Mutations in a minibinder against an Agaricomycetes kinesin light chain

The binder covers a helical surface of kinesin light chain from Agaricomycetes, where asparagines and other polar residues lie among alanines, isoleucines and tyrosines. No binding was measured: all structures and effects described here come from computational prediction.

Target sequence, possibly a single domain: MGNLAIIYRSLGKHADAEKLKIKVLDMRNRLLGEEHPDTVAAMDAEKLQIKVLAMRNRLLGEEHPDTISAMGNLANTYACLGRYADAKKLQIKVLHMRNRLLGEEHPAIISAMNSLAATYDYLGKYPDAEKLQIQVLDMDRRLLGEEHPNTIIAMGNLAIIYKSLGKD

Starting binder, 69 residues: SEEELDRERQQAIRFFNSILQNVKDPELYEKWKERLAKLKEESGGKPEPEDLRELALALQQAVTAEQAQ

Predicted complex (target, then binder):
């Protein structure tokens, strides 16, 4: 409930936020019943994130960093729901746009690579995941140093992928 | 199998950390890092993959709210 209220405020429309809250509660009432609780909560989050993405696209444009971040958030929600193909589509677009707009080695590009690599791993596309995770590790080493927590995470991620490929 | 469960666990932890890297607010970052650590402690170092994915969803909702500010 707290997260929904924050999302309403971020839409920047007090009266429209109240109407959206009423519609979400009504929709939740129609969906409640014997459905799995986690599935209902995730579906509400998906619907709100779609609306945030559409509004940011309309108000800010599709190449605005906040619009791209909303797209990434939606992709992460799809991944939490096990909808990895849907997540992949959005994550490829996020990575493409950030590469074009921000230049190499920007932290937002590294974040997009991490997300897409994880999705490729879930999909069993291990060579694709390996390619991205090597790049992430190389970038983290150069930008942050060998002992940085993100560099250590990247090493572990690559090790998991190597085990899947039989390269231990 | 135990090997499949462990692999699924590691994938879920990797996914959670990828979302955590999107957090800009240091207090929010430490809060969620601690929540993962607590889940690991409470599960004897072997959190269930489903619990990890549920925590990741909650983290994603928090990241979405942060970016709406």
């Amino acid at each position: 409930m707290g997260n929904l209220a924050i999302i309403y405020r971020s839409l920047g429309k007090h009266a429209d936020a109240e109407k959206l809250k009423i519609k979400v509660l009504d929709m939740r009432n129609r969906l409640l019943g014997e459905e799995h609780p986690d599935t209902v909560a995730a579906m509400d989050a998906e619907k709100l994130q779609i609306k945030v993405l559409a509004m940011r696209n309309r108000l800010l444009g599709e190449e605005h960093p906040d619009t791209i971040s909303a797209m990434g958030n939606l992709a992460n929600t799809y991944a939490c729901l096990g909808r990895y193909a849907d997540a992949k589509k959005l994550q490829i677009k996020v990575l493409h746009m950030r590469n074009r707009l921000l230049g190499e080695e920007h932290p937002a590009i590294i974040s997009a690579m991490n997300s897409l690599a994880a999705t490729y791993d879930y999909l069993g596309k291990y060579p694709d995941a390996e390619k991205l995770q090597i790049q992430v590790l190389d970038m983290d080493r150069r930008l942050l140093g060998e002992e940085h927590p993100n560099t250590i995470i990247a090493m572990g991620n690559l090790a998991i992928i190597y085990k899947s490929l039989g390269k231990d | 199998s135990e090997e499949e469960l462990d692999r699924e666990r590691q994938q879920a932890i990797r996914f959670f950390n990828s979302i955590l890297q999107n957090v800009k607010d240091p207090e929010l970052y430490e809060k969620w890092k601690e929540r993962l650590a607590k889940l690991k402690e409470e599960s004897g170092g072997k959190p269930e993959p489903e619990d990890l994915r549920e925590l990741a969803l909650a983290l994603q909702q928090a990241v979405t709210a942060e970016q709406a500010q």

Initially, binder helix 1 lies against target Asp121, Tyr122 and Ile160, while helix 3 hydrogen-bonds to target Gln49, Asn73 and Asn76. Each mutant is compared with the parent sequence, meaning the best design so far. Residues belong to the binder unless marked as the target's.

(1) p.Ala12Val enlarges a helix 1 residue that grazes target Tyr122. Predicted binding is essentially unchanged, and alanine stays. Valine makes the same marginal contact, while the binder shifts and Phe15 loses its packing against that tyrosine.

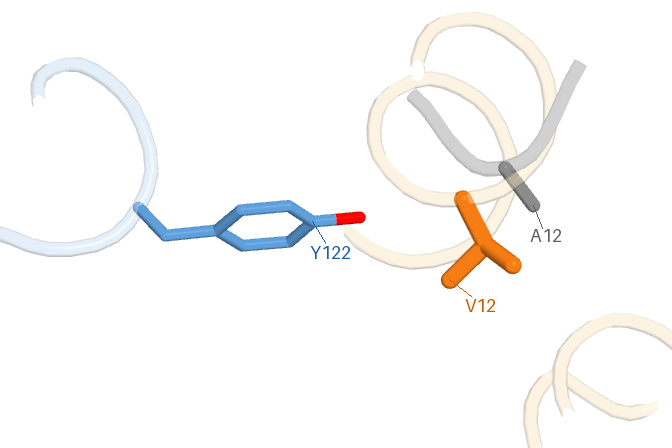
p.Ala12Val beside target Tyr122, with the old side chain gray, the new one orange and target residues blue. Each close-up shows one of several predicted models, with close polar atoms joined by dashes; the text follows the consensus of the predictions, so the two can differ.

(2) p.Glu54Asp shortens a helix 3 residue with no lasting target contact. The mutant is equivalent by the score and is not retained. Although the binder shifts, aspartate also stays unengaged and keeps the charge, which probably explains the tolerance.

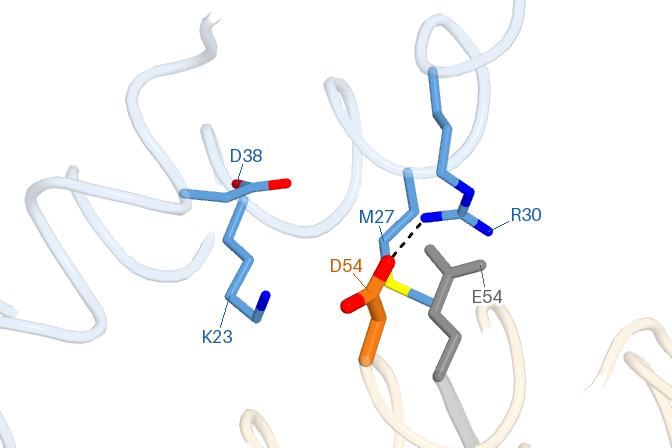
p.Glu54Asp with target Lys23, Met27, Arg30 and Asp38.

(3) p.Ile19Tyr, p.Gln60Leu and p.Gln67Leu are made together. Ile19 in helix 1 brushes target Asn76; in helix 3, Gln60 hydrogen-bonds to target Asn73 and Asn76, and Gln67 to target Asn73 and, through backbone, Arg56. The result is a predicted loss. The binder cannot be placed reliably; removing two hydrogen-bonding amides may contribute, but no mutation is isolated.

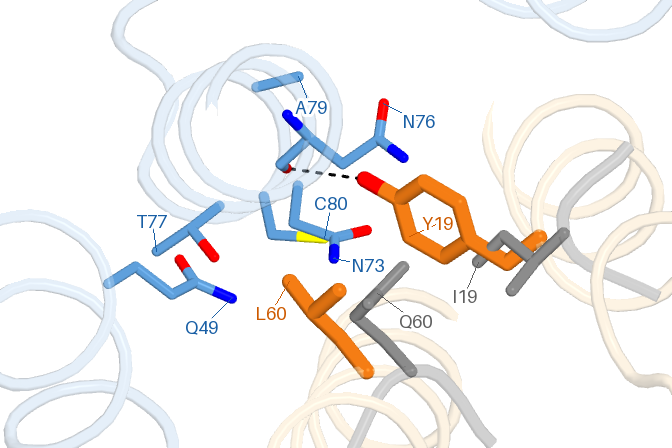
p.Gln60Leu and p.Ile19Tyr with target Asn73, Asn76 and Cys80.

(4) p.Asn17Tyr, p.Arg53Glu and p.Gln60Glu alter the same Gln60 and two peripheral residues: Asn17 in helix 1 near target Ile153, and Arg53 in helix 3 near target Cys80. The mutant is predicted to bind more weakly. Its placement is uncertain, so contacts cannot explain the loss.

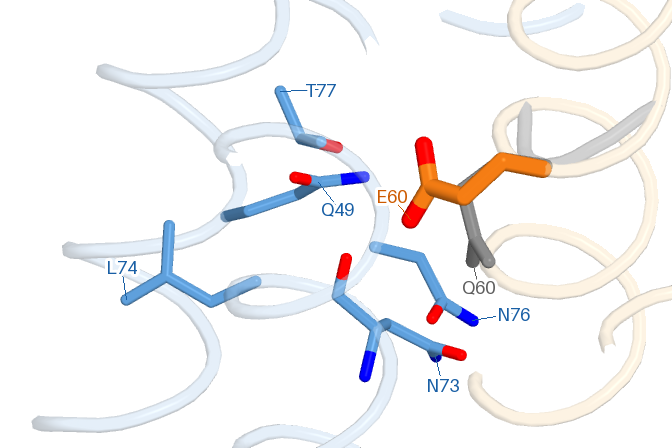
p.Gln60Glu laid onto the earlier design's pose, with target Asn73, Asn76 and Thr77.

(5) p.Arg14Phe replaces a helix 1 arginine that forms a salt bridge with target Asp121, bonds to the backbone of target Ala117 and rests against target Ala118, Asn157 and Ile161. The mutant is predicted to bind more tightly and becomes the parent sequence. The ring packs against all of these, plus target Gln133 and Ile160. This partly nonpolar pocket apparently rewards aromatic packing more than charge pairing.

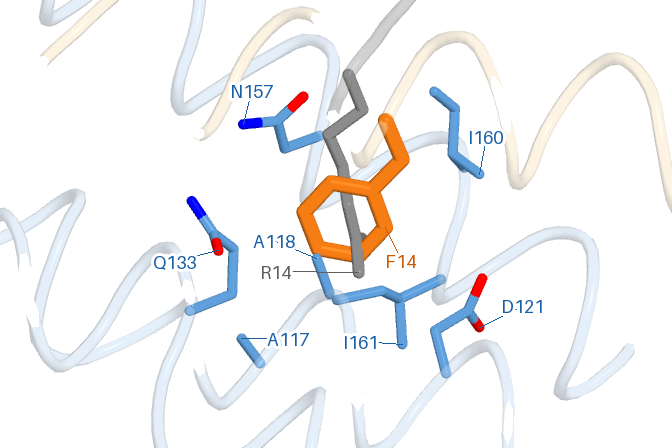
p.Arg14Phe among target Ala117, Ala118, Asp121, Ile160 and Ile161.

(6) p.Gln60Glu, now alone, puts an acid in place of the amide bonded to target Asn73 and Asn76. It is inferior by the score. The binder shifts, and glutamate keeps target Asn76 but loses Asn73, plausibly because a carboxylate cannot donate hydrogen bonds and is costly to bury.

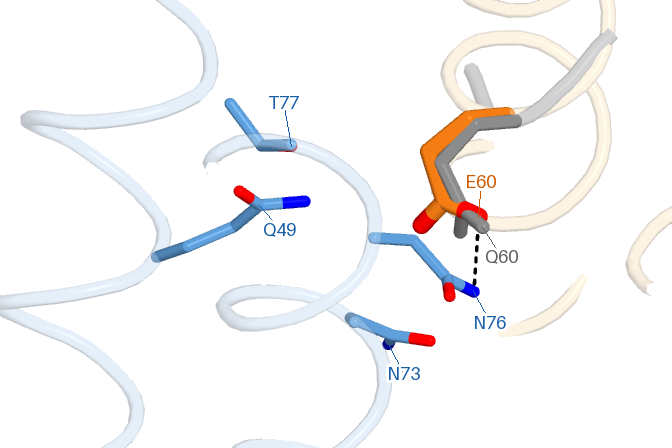
p.Gln60Glu with target Asn73 and Asn76, the old binder laid onto the new pose.

(7) p.Ala12Gln, p.Arg53Met and p.Gln67Trp are combined. Ala12 and Arg53 skim target Tyr122, Arg53 also borders target Cys80, and Gln67 bonds to target Asn73. A loss is predicted. Gln12 gains hydrogen bonds to target Tyr122 and Met53 leans on target Cys80, while Trp67 trades its hydrogen bond for contact with target Ser69. That trade may outweigh the additions, though the effects are inseparable.

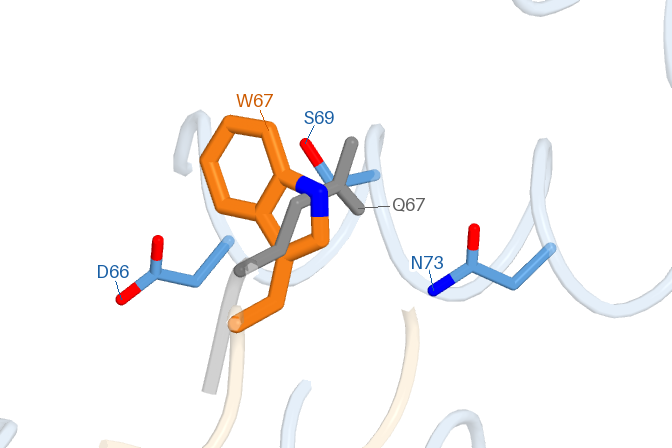
p.Gln67Trp with target Asp66, Ser69 and Asn73.

(8) p.Gln60Asn removes one methylene from the side chain bonded to target Asn73 and Asn76. This brings a predicted gain and is carried forward. Asn60 hydrogen-bonds to the backbone of target Asn73 and to target Asn76 and Thr77, suggesting that a shorter neutral amide fits this polar site more closely. Elsewhere, Ile19 settles against target Asn76 and Asp6 pairs with target Lys163.

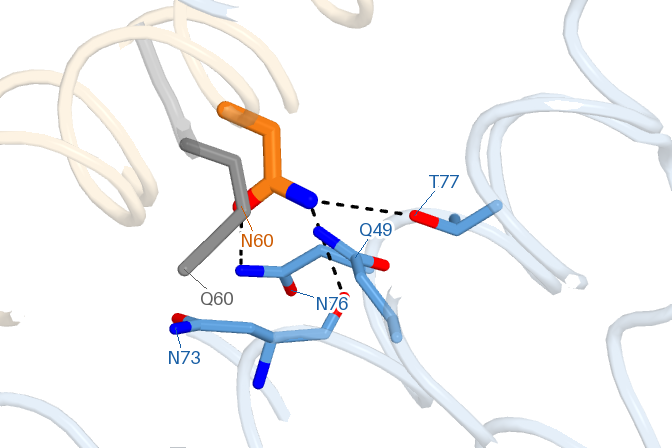
p.Gln60Asn with target Gln49, Asn73, Asn76 and Thr77.

(9) p.Glu54Phe introduces a ring where glutamate only grazes target Pro37. Binding is predicted to weaken. Phenylalanine finds no stable partner, and Ala65 loses contact with target Arg28. Leaving a hydrophobic group in place of an acid may be unfavorable here.

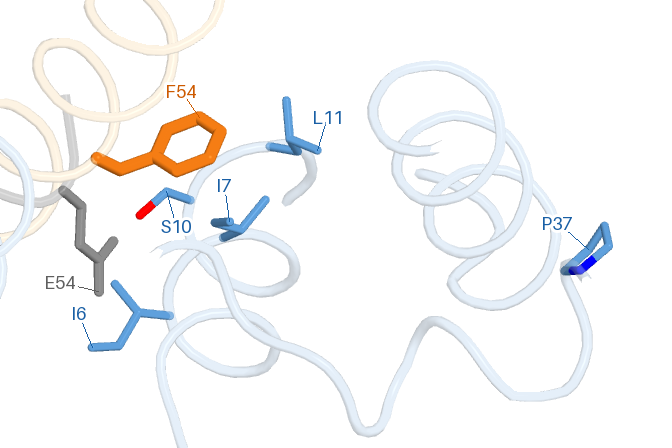
p.Glu54Phe with target Ile6, Ile7, Leu11 and Pro37.

(10) p.Arg7Tyr changes a helix 1 residue that, in the current parent sequence, lightly contacts target Lys167. The mutant is inferior by the score. Tyrosine hydrogen-bonds to target Tyr126 and Ser164, so the contacts do not account for the result.

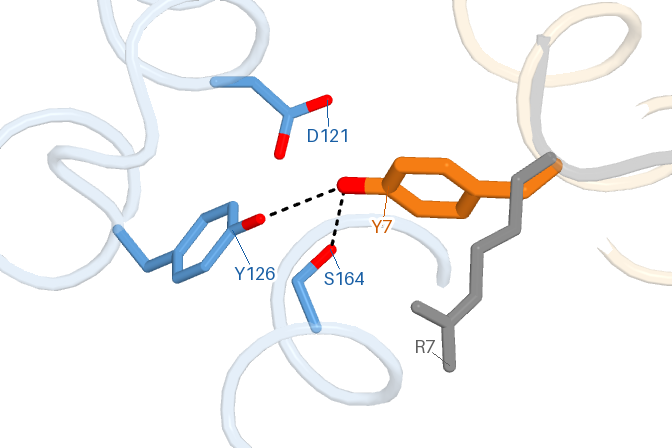
p.Arg7Tyr with target Tyr126 and Ser164, the old binder laid onto the new pose.

(11) p.Phe14Tyr adds a hydroxyl to the ring lodged among target Ala117, Ala118, Gln133, Ile160 and Ile161. The outcome is a predicted loss. Tyrosine keeps most of the packing and hydrogen-bonds to target Gln133. As with arginine, polar bonding may not repay the cost of taking a polar group out of water.

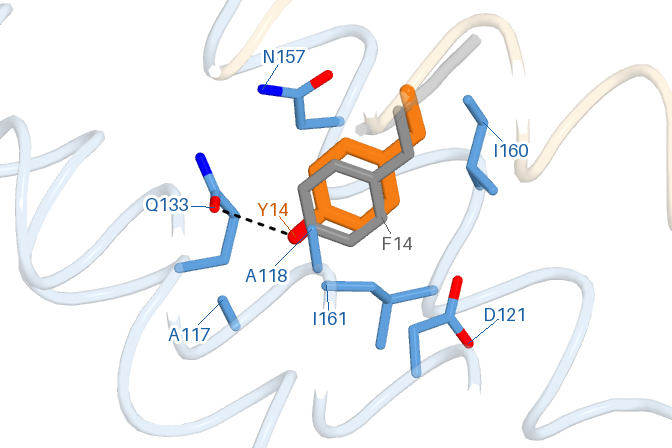
p.Phe14Tyr among target Ala117, Gln133, Asn157 and Ile161.

(12) p.Gln21Arg replaces a helix 1 glutamine that bonds to target Asn114 and lies against target Asn150 and Ile153. The mutant is predicted to bind far more tightly and becomes the parent sequence. Arginine packs along target Asn114 and Asn150 and forms a salt bridge with target Asp140, so its reach and charge probably drive the gain. Gln61 also acquires a hydrogen bond to target Gln49.

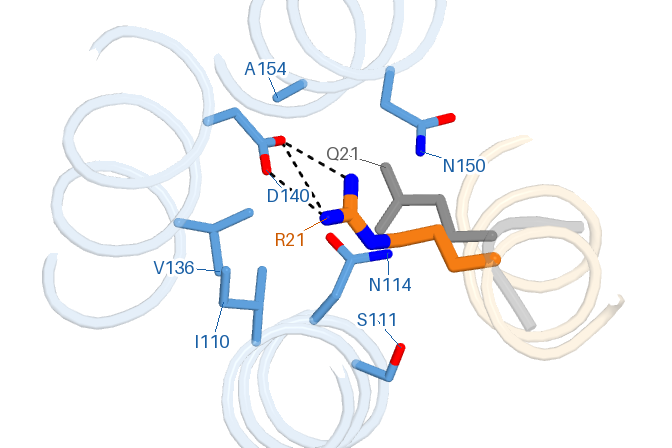
p.Gln21Arg with target Asn114, Asp140 and Asn150.

(13) p.Gln10Met, p.Tyr29Leu and p.Asn60Tyr affect helices 1, 2 and 3, respectively. Gln10 rests on target Ile160, Tyr29 skims target Pro149, Asn150 and Ile153, and Asn60 bonds to target Asn73, Asn76 and Thr77. The predicted loss is large. No dependable arrangement of the complex emerges. Tyrosine may be too bulky for position 60, but the other mutations could also contribute.

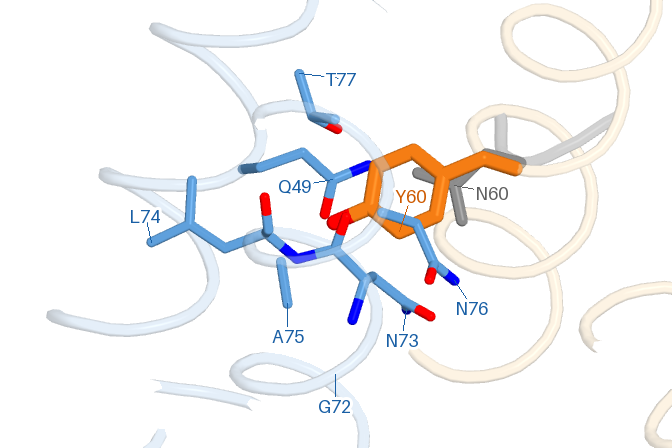
p.Asn60Tyr laid onto the earlier design's pose, with target Asn73, Asn76 and Thr77.

(14) p.Gln10Arg adds charge to the side chain resting on target Ile160. Predicted binding stays about level, and glutamine is kept. Arginine preserves that contact and reaches target Lys163, where like charges may offset the added packing. Tyr29 gains contact with target Pro149 as Leu57 loses target Ala42.

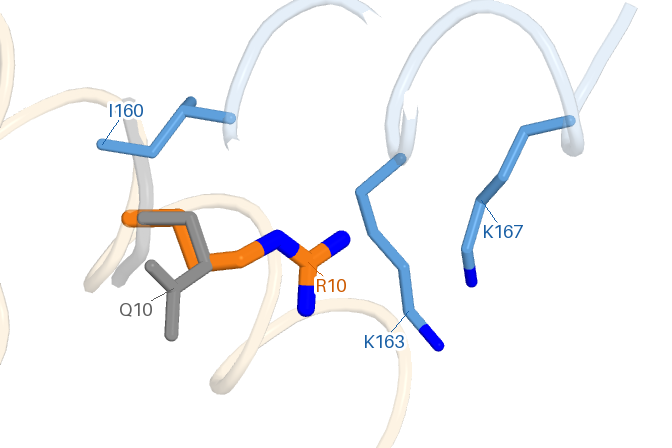
p.Gln10Arg with target Ile160, Lys163 and Lys167.

(15) p.Gln11Lys, p.Phe15Ile and p.Arg53Lys surround target Tyr122. In helix 1, Gln11 contacts it and bonds to the backbone of target Asp121, while Phe15 spans target Asn76, Ala79, Cys80, Ala118 and Tyr122. Arg53 grazes target Cys80, Tyr84 and Tyr122. The mutant is superior by the score, and all three mutations are kept. Lys11 lies against target Asp121 and Tyr122, Ile15 against target Ala79 and Tyr122, and Lys53 hydrogen-bonds to target Tyr84. Thr64 also gains packing with target Gln49. The patch may fit better overall, but credit belongs to the set.

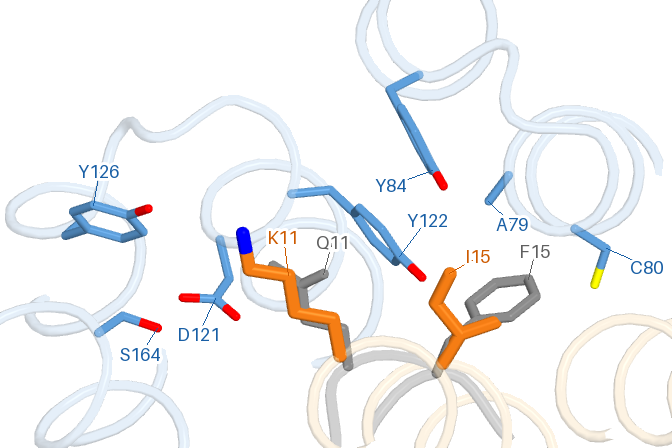
p.Phe15Ile and p.Gln11Lys with target Ala79, Asp121 and Tyr122.

(16) p.Lys11Arg exchanges the basic residue lying against target Asp121 and Tyr122. No clear change is predicted, so lysine remains. Arginine forms a salt bridge with target Asp121 and a hydrogen bond to target Tyr126, but Ser18 and Arg21 lose packing with target Asn114, perhaps cancelling the benefit.

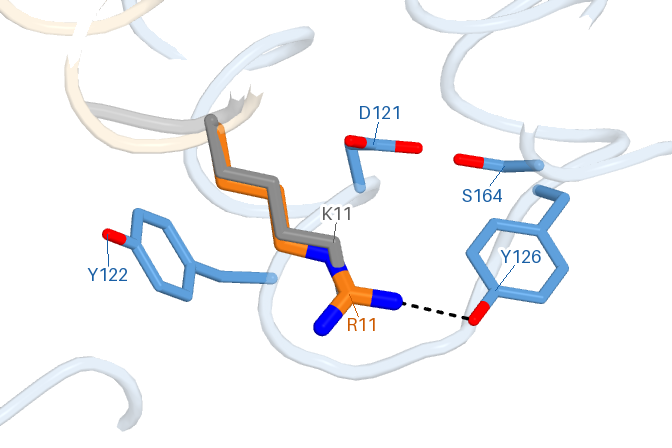
p.Lys11Arg with target Asp121, Tyr122 and Tyr126.

(17) p.Gln67Thr shortens the helix 3 residue hydrogen-bonded to target Asn73. The mutant is predicted to bind more weakly. Threonine scarcely reaches target Arg56 and Asn73, and Thr64 loses its packing with target Gln49. The hydrogen bond appears to need glutamine's long, flexible amide side chain.

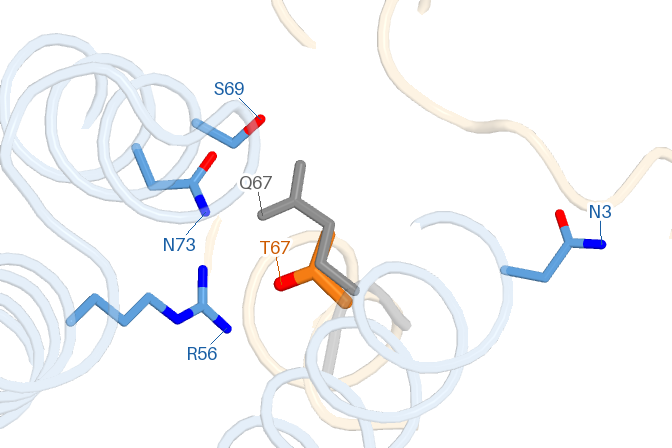
p.Gln67Thr with target Arg56, Ser69 and Asn73.

The best design overall is mutant 15, carrying p.Gln11Lys, p.Arg14Phe, p.Phe15Ile, p.Gln21Arg, p.Arg53Lys and p.Gln60Asn. It is predicted to bind far more tightly than the starting binder, and its interface is modelled with confidence.

Final sequence: SEEELDRERQKAIFIFNSILRNVKDPELYEKWKERLAKLKEESGGKPEPEDLKELALALNQAVTAEQAQ

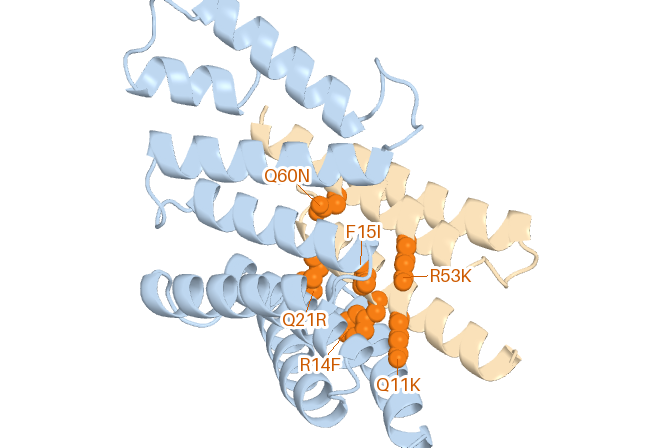
The whole final complex, with the target pale blue, the binder pale orange and side chains that differ from the start as orange spheres.

On helix 1, the predictions favor phenylalanine at position 14, in the pocket lined by target Ala117, Ala118, Ile160 and Ile161, and arginine at 21, reaching target Asp140. On helix 3, they favor neutral amides of suitable length: asparagine at 60 for target Asn73, Asn76 and Thr77, and glutamine at 67 for target Asn73. Lys11, Ile15 and Lys53 are favored as a group around target Tyr122 and Tyr84. Leu57 and Thr64 also contact the target but are untested.

The predictions disfavor arginine or tyrosine at 14, an acid at 60, threonine at 67, tyrosine at 7 and phenylalanine at 54. Bulky or nonpolar replacements at 60 and 67 also fare poorly, although they appear only alongside other mutations. An added hydrogen bond or salt bridge does not by itself ensure a predicted gain on this surface.